# Fitting a minibinder to an oyster C-type lectin domain

The starting design is a 71-residue minibinder built around five strands, and it has no reliably predicted position on its target, a C-type lectin domain-containing protein from oysters (Ostreidae). Every structure, and every gain, loss or tie, is a computational estimate rather than a measurement.

Target sequence: MFSVNKNQRKCLCCPDLTGSDITDPEWESFIPPACATGYATYNYTDIQICLKYVSVPASYPEAAELCEAEGGDLIRLDSQLKHDIMTDYLVPIANGSTIDVWIQGEKYAGGYIFHDGSPFPTDFGTGTFCPVELNSDPNEIRFRAHGSTTFKCWDRAQHHLYSYLCEYYRRFTI

Starting binder: QERLLKKVKIVSEEKARELVRELGAELFVEKPEYNYSEYLSPDGTLLITVREIGPGVYRVFIFRRRRRSRQ

Structure prediction before any mutation:
Amino acid sequence: MFSVNKNQRKCLCCPDLTGSDITDPEWESFIPPACATGYATYNYTDIQICLKYVSVPASYPEAAELCEAEGGDLIRLDSQLKHDIMTDYLVPIANGSTIDVWIQGEKYAGGYIFHDGSPFPTDFGTGTFCPVELNSDPNEIRFRAHGSTTFKCWDRAQHHLYSYLCEYYRRFTI
Amino acid sequence: QERLLKKVKIVSEEKARELVRELGAELFVEKPEYNYSEYLSPDGTLLITVREIGPGVYRVFIFRRRRRSRQ
């Protein structure tokens, strides 16, 4: 339970968070900064990932702009780790219901891409996560995560309204 | 491919209505619980979405839509 605290490189010097007057500057907080209000915090060795589910539905470009205004973007599912984190975060929110959330992605001539133009992976591990051939409808160029306990990528036209998932992250050296 | 052609913040209801009228678009979908409406041009290639994001302030998106491919 508490053996993890022995791995702290900063020593035993955790700040006293009580009303005690501890003003020693050597007592910096061991608590990593939380993500902004409303964001769930996922801490790893060299990265902090912050996720926020927004239930008020928006079109894709609205959702992207709103995430951008908060310093991030729609969630970028570029690794199995990101997919696992998203699932862990969304399953309790779905609470047994099927939900849809916008995720970052675009169908582009010659493939599927993220906002920065890098390749959007259509599978992770052994399974098809995002169907490669998504349409006979040329208007469905954006993606949503669809599911309840597992999530798959489904295409949609960008004017449709869905809840959405904002992400930002911070890299750090340990 | 449904492309976002234009995004505009309009602080006049009259100007927002004029934009919709100038494009010949008619009300297609209304979601008053989100202060949101969609207007569609007669040929179906322009979709205009309008959301009131504050009193008298409108976020307007114009999408160009494509018809389905033929052989």

Each mutant is compared with the reference, the best design so far. Substitutions are always in the binder.

## The binder's sheet and N-terminus

Arg51 in strand 4 and Arg65 in a loop have no defined contacts. Could R51E with R65K weaken the predicted interaction?

Result: Yes, it likely does. The mutant also lacks a dependable pose, so contacts cannot explain the decline.

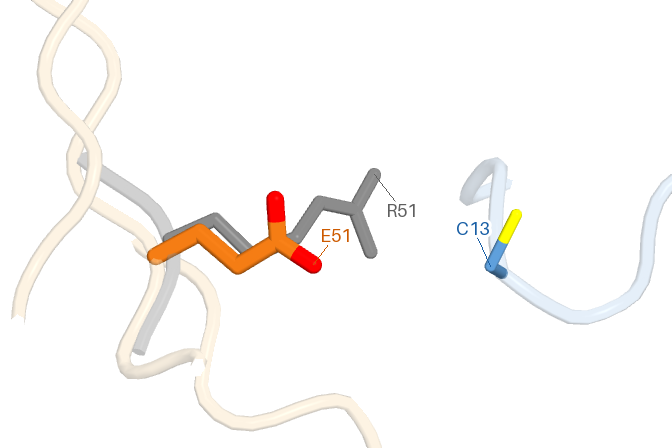
R51E near target Cys13, with the old side chain gray, the new one orange and the target blue. Only one of the repeated predictions is pictured each time, with dashes for its possible hydrogen bonds; some don't hold up in repeat predictions, and the text doesn't count them.

R51Y and F61K alter strands 4 and 5, again without known contacts. Is this mutant better, worse or tied?

Result: Worse, by prediction. Placement remains uncertain, and neither substitution can be singled out.

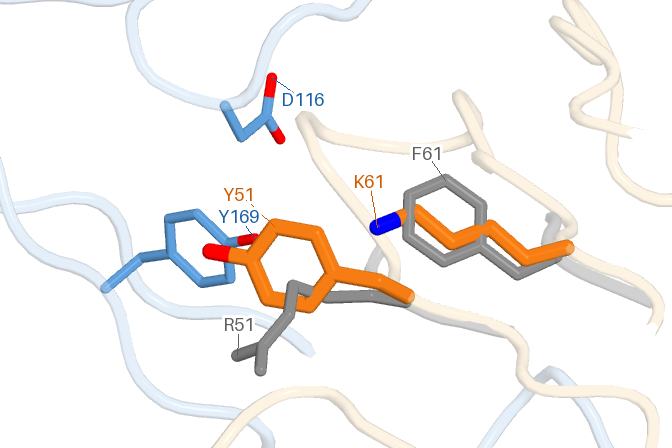
R51Y and F61K with target Asp116 and Tyr169.

Glu2, in the N-terminal loop, has no established partner. Would E2M outcompete the reference?

Result: Plausibly yes, by a large predicted margin, and it becomes the reference. A pose emerges, with Met2 grazing the target's Glu140. Removing a negative charge near that acid may relieve repulsion.

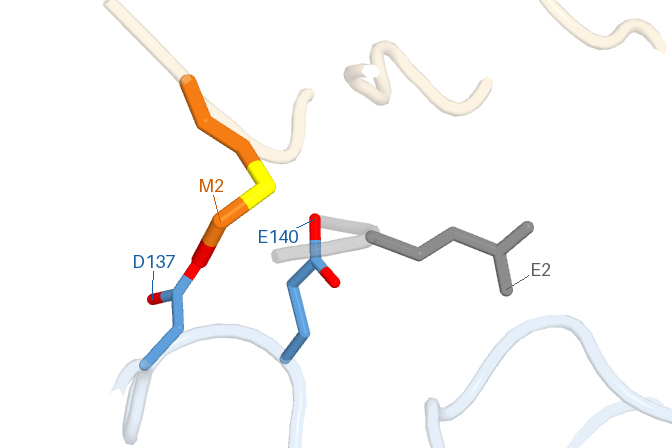
E2M with target Asp137 and Glu140.

Leu4 in strand 1 just brushes the target's Gln158. How would affinity compare after L4I alone?

Result: Predicted affinity is much lower, and the pose becomes unreliable. So light a contact hardly explains this, though isoleucine's branching near the backbone may disturb a fragile fit.

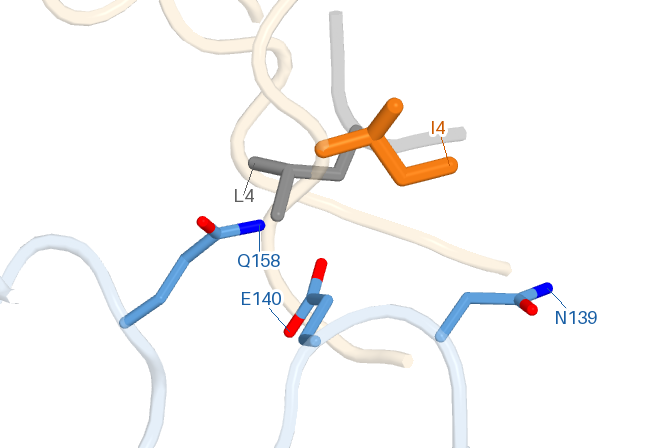
L4I with target Asn139, Glu140 and Gln158.

Phe28 in strand 2 makes no lasting target contact. Suppose F28D is introduced: what happens to binding?

Result: It is predicted to weaken. Asp28 finds no partner either, leaving the cause unclear.

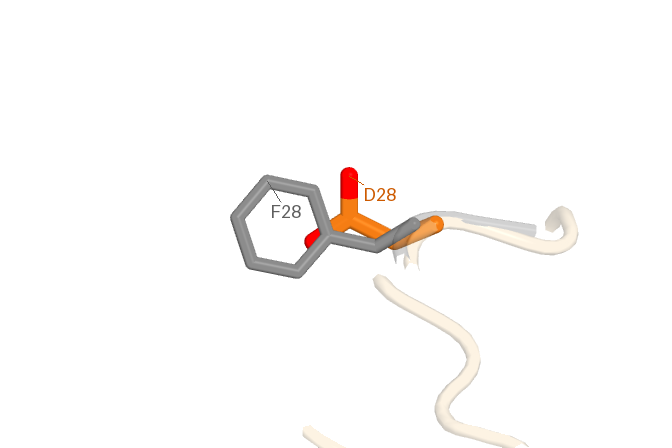
F28D, with no target residue close enough to draw.

L4I returns, joined by V11P and K31D. Leu4 skims the target's Gln158, loop residue Val11 has no steady contact, and Lys31 in strand 2 rests on the target's Leu161. Would you expect these to help?

Result: Yes, they should help, and all three carry forward. The binder shifts: Ile4 packs against the target's Glu65, Asp31 keeps Leu161, and Pro11 stays free. Binder Gln1 gains hydrogen bonds to the target's Glu106 and His115, while some contacts elsewhere lapse. L4I loses alone, so its effect apparently depends on its companions.

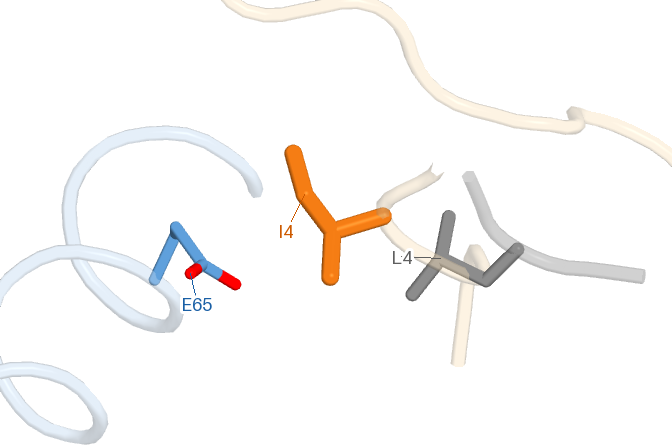
L4I with target Glu65.

## Around the target's Leu161 and Gln158

Asp31 and loop residue Tyr34 both lie against the target's Leu161, and Tyr34 also covers its Pro57. Could D31E with Y34A weaken the interaction?

Result: Yes, the predicted loss is large. Glu31 moves to the target's His159, and Ala34 scarcely reaches Leu161. Losing a broad ring over two nonpolar residues is a plausible cause, though untested alone.

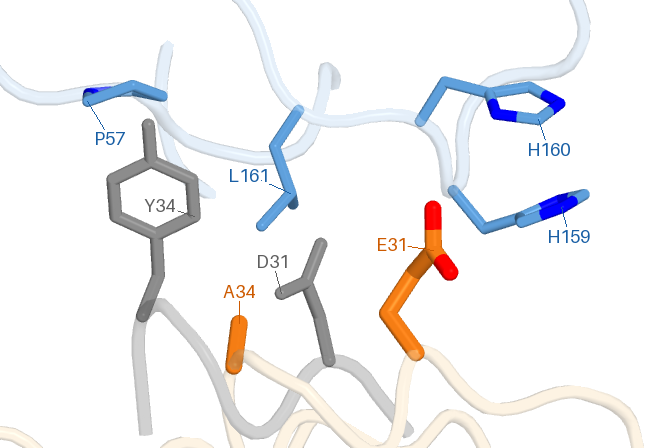
D31E and Y34A with target Pro57, His159, His160 and Leu161.

Binder Arg65 forms a salt bridge with the target's Glu140. Is R65Q better, worse or tied?

Result: A predicted tie, so the reference stands. Gln65 hydrogen-bonds to the target's Gln158 and binder Leu47 gains the target's Pro61, while binder Gln1 loses its Glu106 and His115 contacts. These trades may cancel.

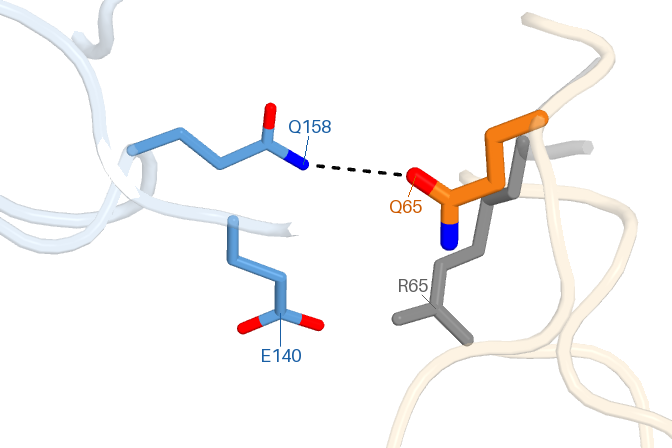
R65Q with target Glu140 and Gln158.

Tyr36 in strand 3 hydrogen-bonds to the target's Ser59 and packs against Ser59, Glu62 and Leu161. Would Y36N outcompete the reference?

Result: No, it is predicted to lose. Asn36 retains only Leu161, and the pose shifts. Asparagine is probably too short to bridge what tyrosine's ring and hydroxyl span.

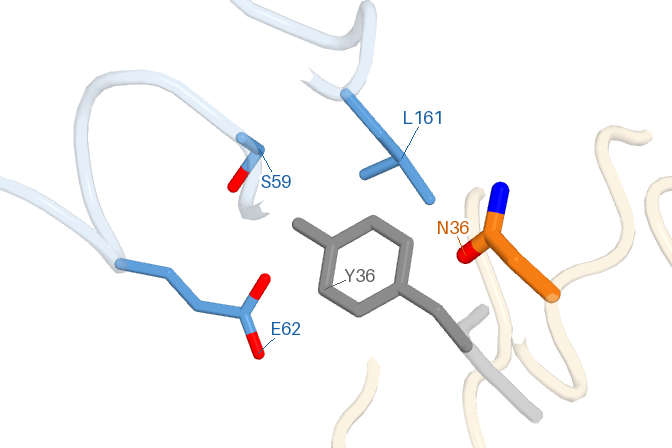
Y36N with target Ser59, Glu62 and Leu161.

Phe28 has no steady partner, and Arg65 still pairs with the target's Glu140. How would affinity compare with F28D and R65Q together?

Result: Predicted affinity is higher, and both are kept. As with R65Q alone, Gln65 bonds to the target's Gln158 and Leu47 meets its Pro61. Adding F28D thus turns a tie into a gain, although it hurt an earlier design. Asp28 makes no steady contact, so any benefit is presumably indirect.

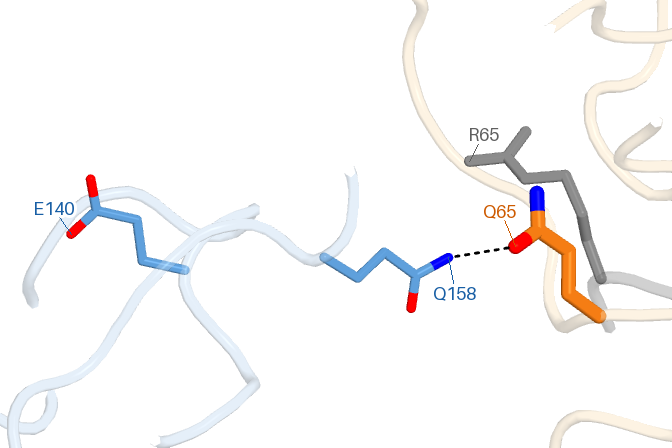
R65Q with target Glu140 and Gln158.

## Along the target's Pro61 helix and His159 loop

Met2 now packs against the target's Pro61 and Ile4 against its Glu65, while Asp28 is free. Suppose M2E, I4L and D28F restore the starting residues: what happens?

Result: Binding is expected to weaken. Both packing contacts survive, and Glu2 adds a salt bridge to the target's Arg142 and a hydrogen bond to its Gln158. However, binder Lys7 loses its salt bridge and packing with the target's Glu65, which may outweigh those additions.

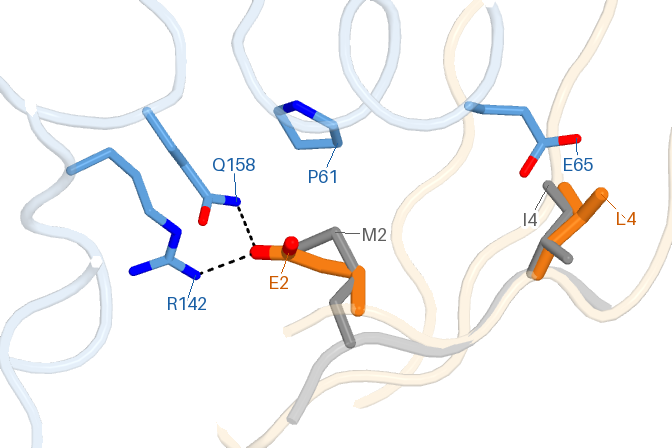
M2E and I4L with target Pro61, Glu65, Arg142 and Gln158.

Leu47 in strand 4 sits on the target's Pro61. Arg59 in strand 5 pairs with the target's Glu62 and leans on its Leu66. Would L47Q with R59A help engagement?

Result: No, they should hinder it severely, and no trustworthy pose remains. Nonpolar packing and a charge pair are removed together, so either could be responsible.

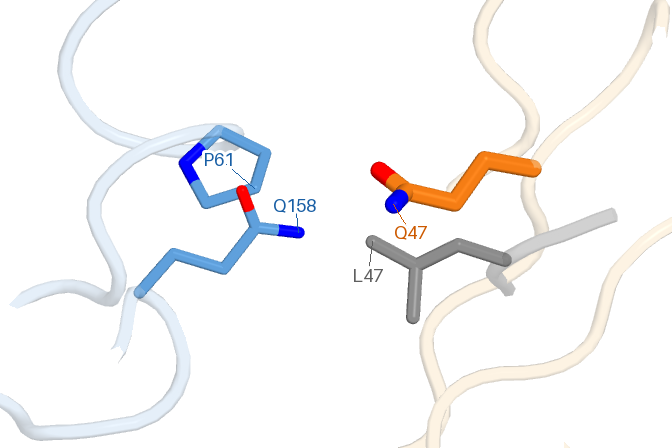
L47Q with target Pro61 and Gln158.

Glu38 in strand 3 and terminal Gln71 pack against the target's His159, Gln71 also hydrogen-bonding to it, while Leu47 covers its Pro61. Could E38T, L47S and Q71N weaken the interaction?

Result: Yes, greatly, by prediction, and the binder loses its defined placement. All three side chains shorten and may no longer reach their partners.

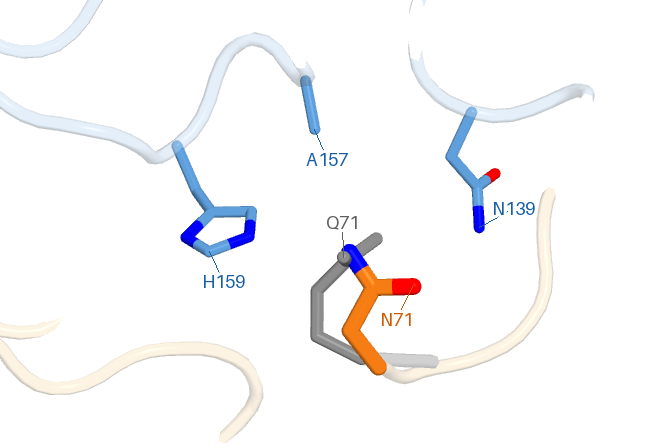
Q71N with target Asn139, Ala157 and His159.

Asp31 touches the target's Leu161, and Phe63 in strand 5 covers its Pro61 and Glu65. Is D31N with F63L better, worse or tied?

Result: Far worse, as modelled. Asn31 bonds to the backbone of the target's His159, while Leu63 only skims the helix. Leucine probably cannot replace the flat aromatic face, though D31N may contribute.

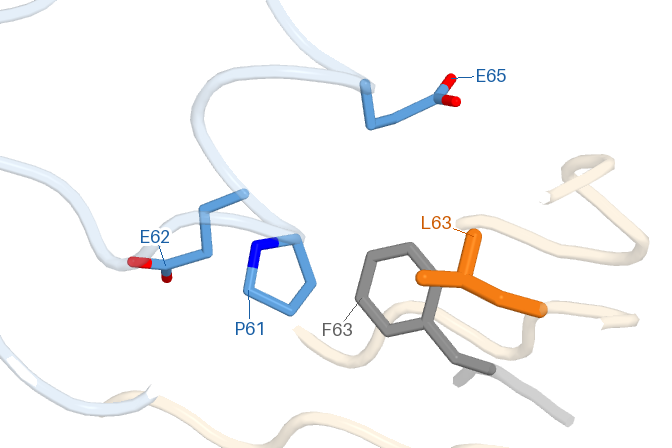
F63L with target Pro61, Glu62 and Glu65.

Thr49 in strand 4 lightly touches the target's Glu62. Would T49E outcompete the reference?

Result: No, it is predicted to lose heavily, with no dependable pose. A longer, negative side chain beside Glu62 likely brings both crowding and repulsion.

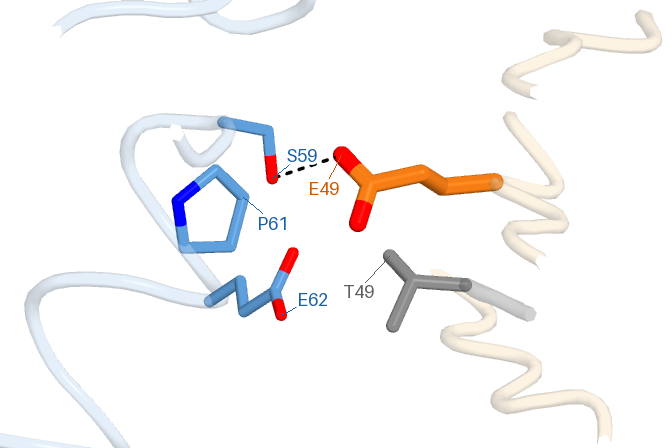
T49E with target Ser59, Pro61 and Glu62.

## The binder's first two strands and C-terminal loop

Neither Ile10 in strand 1 nor loop residue Arg67 holds a steady target contact. How would affinity compare after I10L and R67A?

Result: Predicted affinity is higher, and this mutant becomes the reference. Neither new residue engages the target, so contacts offer no explanation.

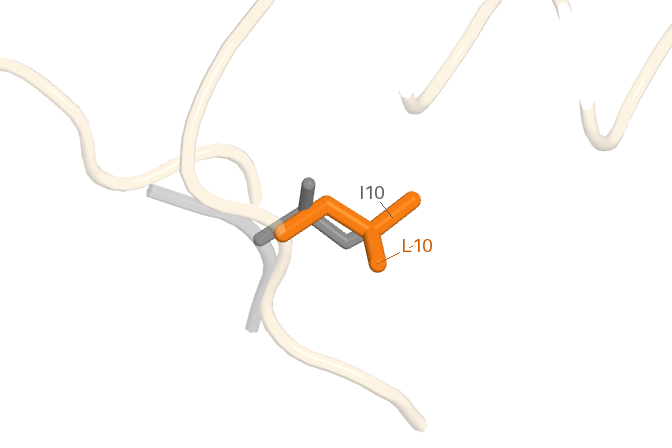
I10L, with no target residue close enough to draw.

Binder Val29 packs against the target's His159, Asp31 against its Leu161, and Gln65 hydrogen-bonds to its Gln158. Suppose V29I, D31I and Q65R are introduced: what happens?

Result: Predicted binding weakens sharply. Both isoleucines keep the old partners, and Arg65 regains the target's Glu140, while binder Gln71 stops packing on His159. These modest changes do not clearly account for so large a drop.

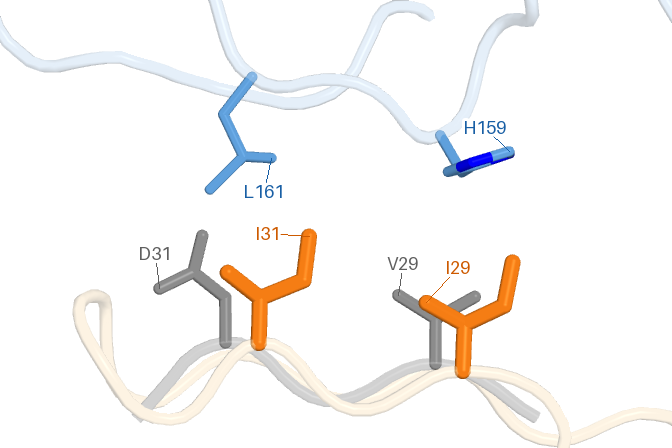
D31I and V29I with target His159 and Leu161.

## What this target wants

The best design carries E2M, L4I, I10L, V11P, F28D, K31D, R65Q and R67A. It is predicted to bind far better than the start, through a confidently modelled interface.

Final binder: QMRILKKVKLPSEEKARELVRELGAELDVEDPEYNYSEYLSPDGTLLITVREIGPGVYRVFIFRQRARSRQ

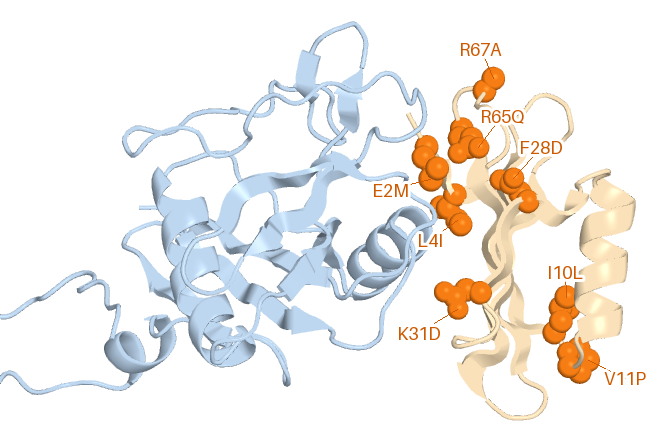
The final complex, with the target pale blue, the binder pale orange and side chains that differ from the start as orange spheres.

On the target's helix, the predictions favor nonpolar cover with nearby positive charge. Binder Met2, Leu47 and Phe63 surround Pro61, while Ile4 and Phe61 add packing along the helix. Binder Arg51 and Arg59 pair with the target's Glu62, and Lys7 with its Glu65. Binder position 49 seems best left small and uncharged.

On the target's loops, they favor large aromatics: binder Tyr34 across Pro57 and Leu161, and Tyr36 across Ser59 and Leu161, with Asp31 alongside. Binder Val29, Glu38 and Gln71 flank the target's His159, Gln65 bonds to its Gln158, and Arg66 pairs with its Glu106.

The predictions disfavor an acid at binder position 49, shrinking the aromatics at 34, 36 or 63, and making 47 polar, although only T49E and Y36N among these are tested alone. An added salt bridge is no guarantee of improvement, and a substitution is best judged together with the others it accompanies.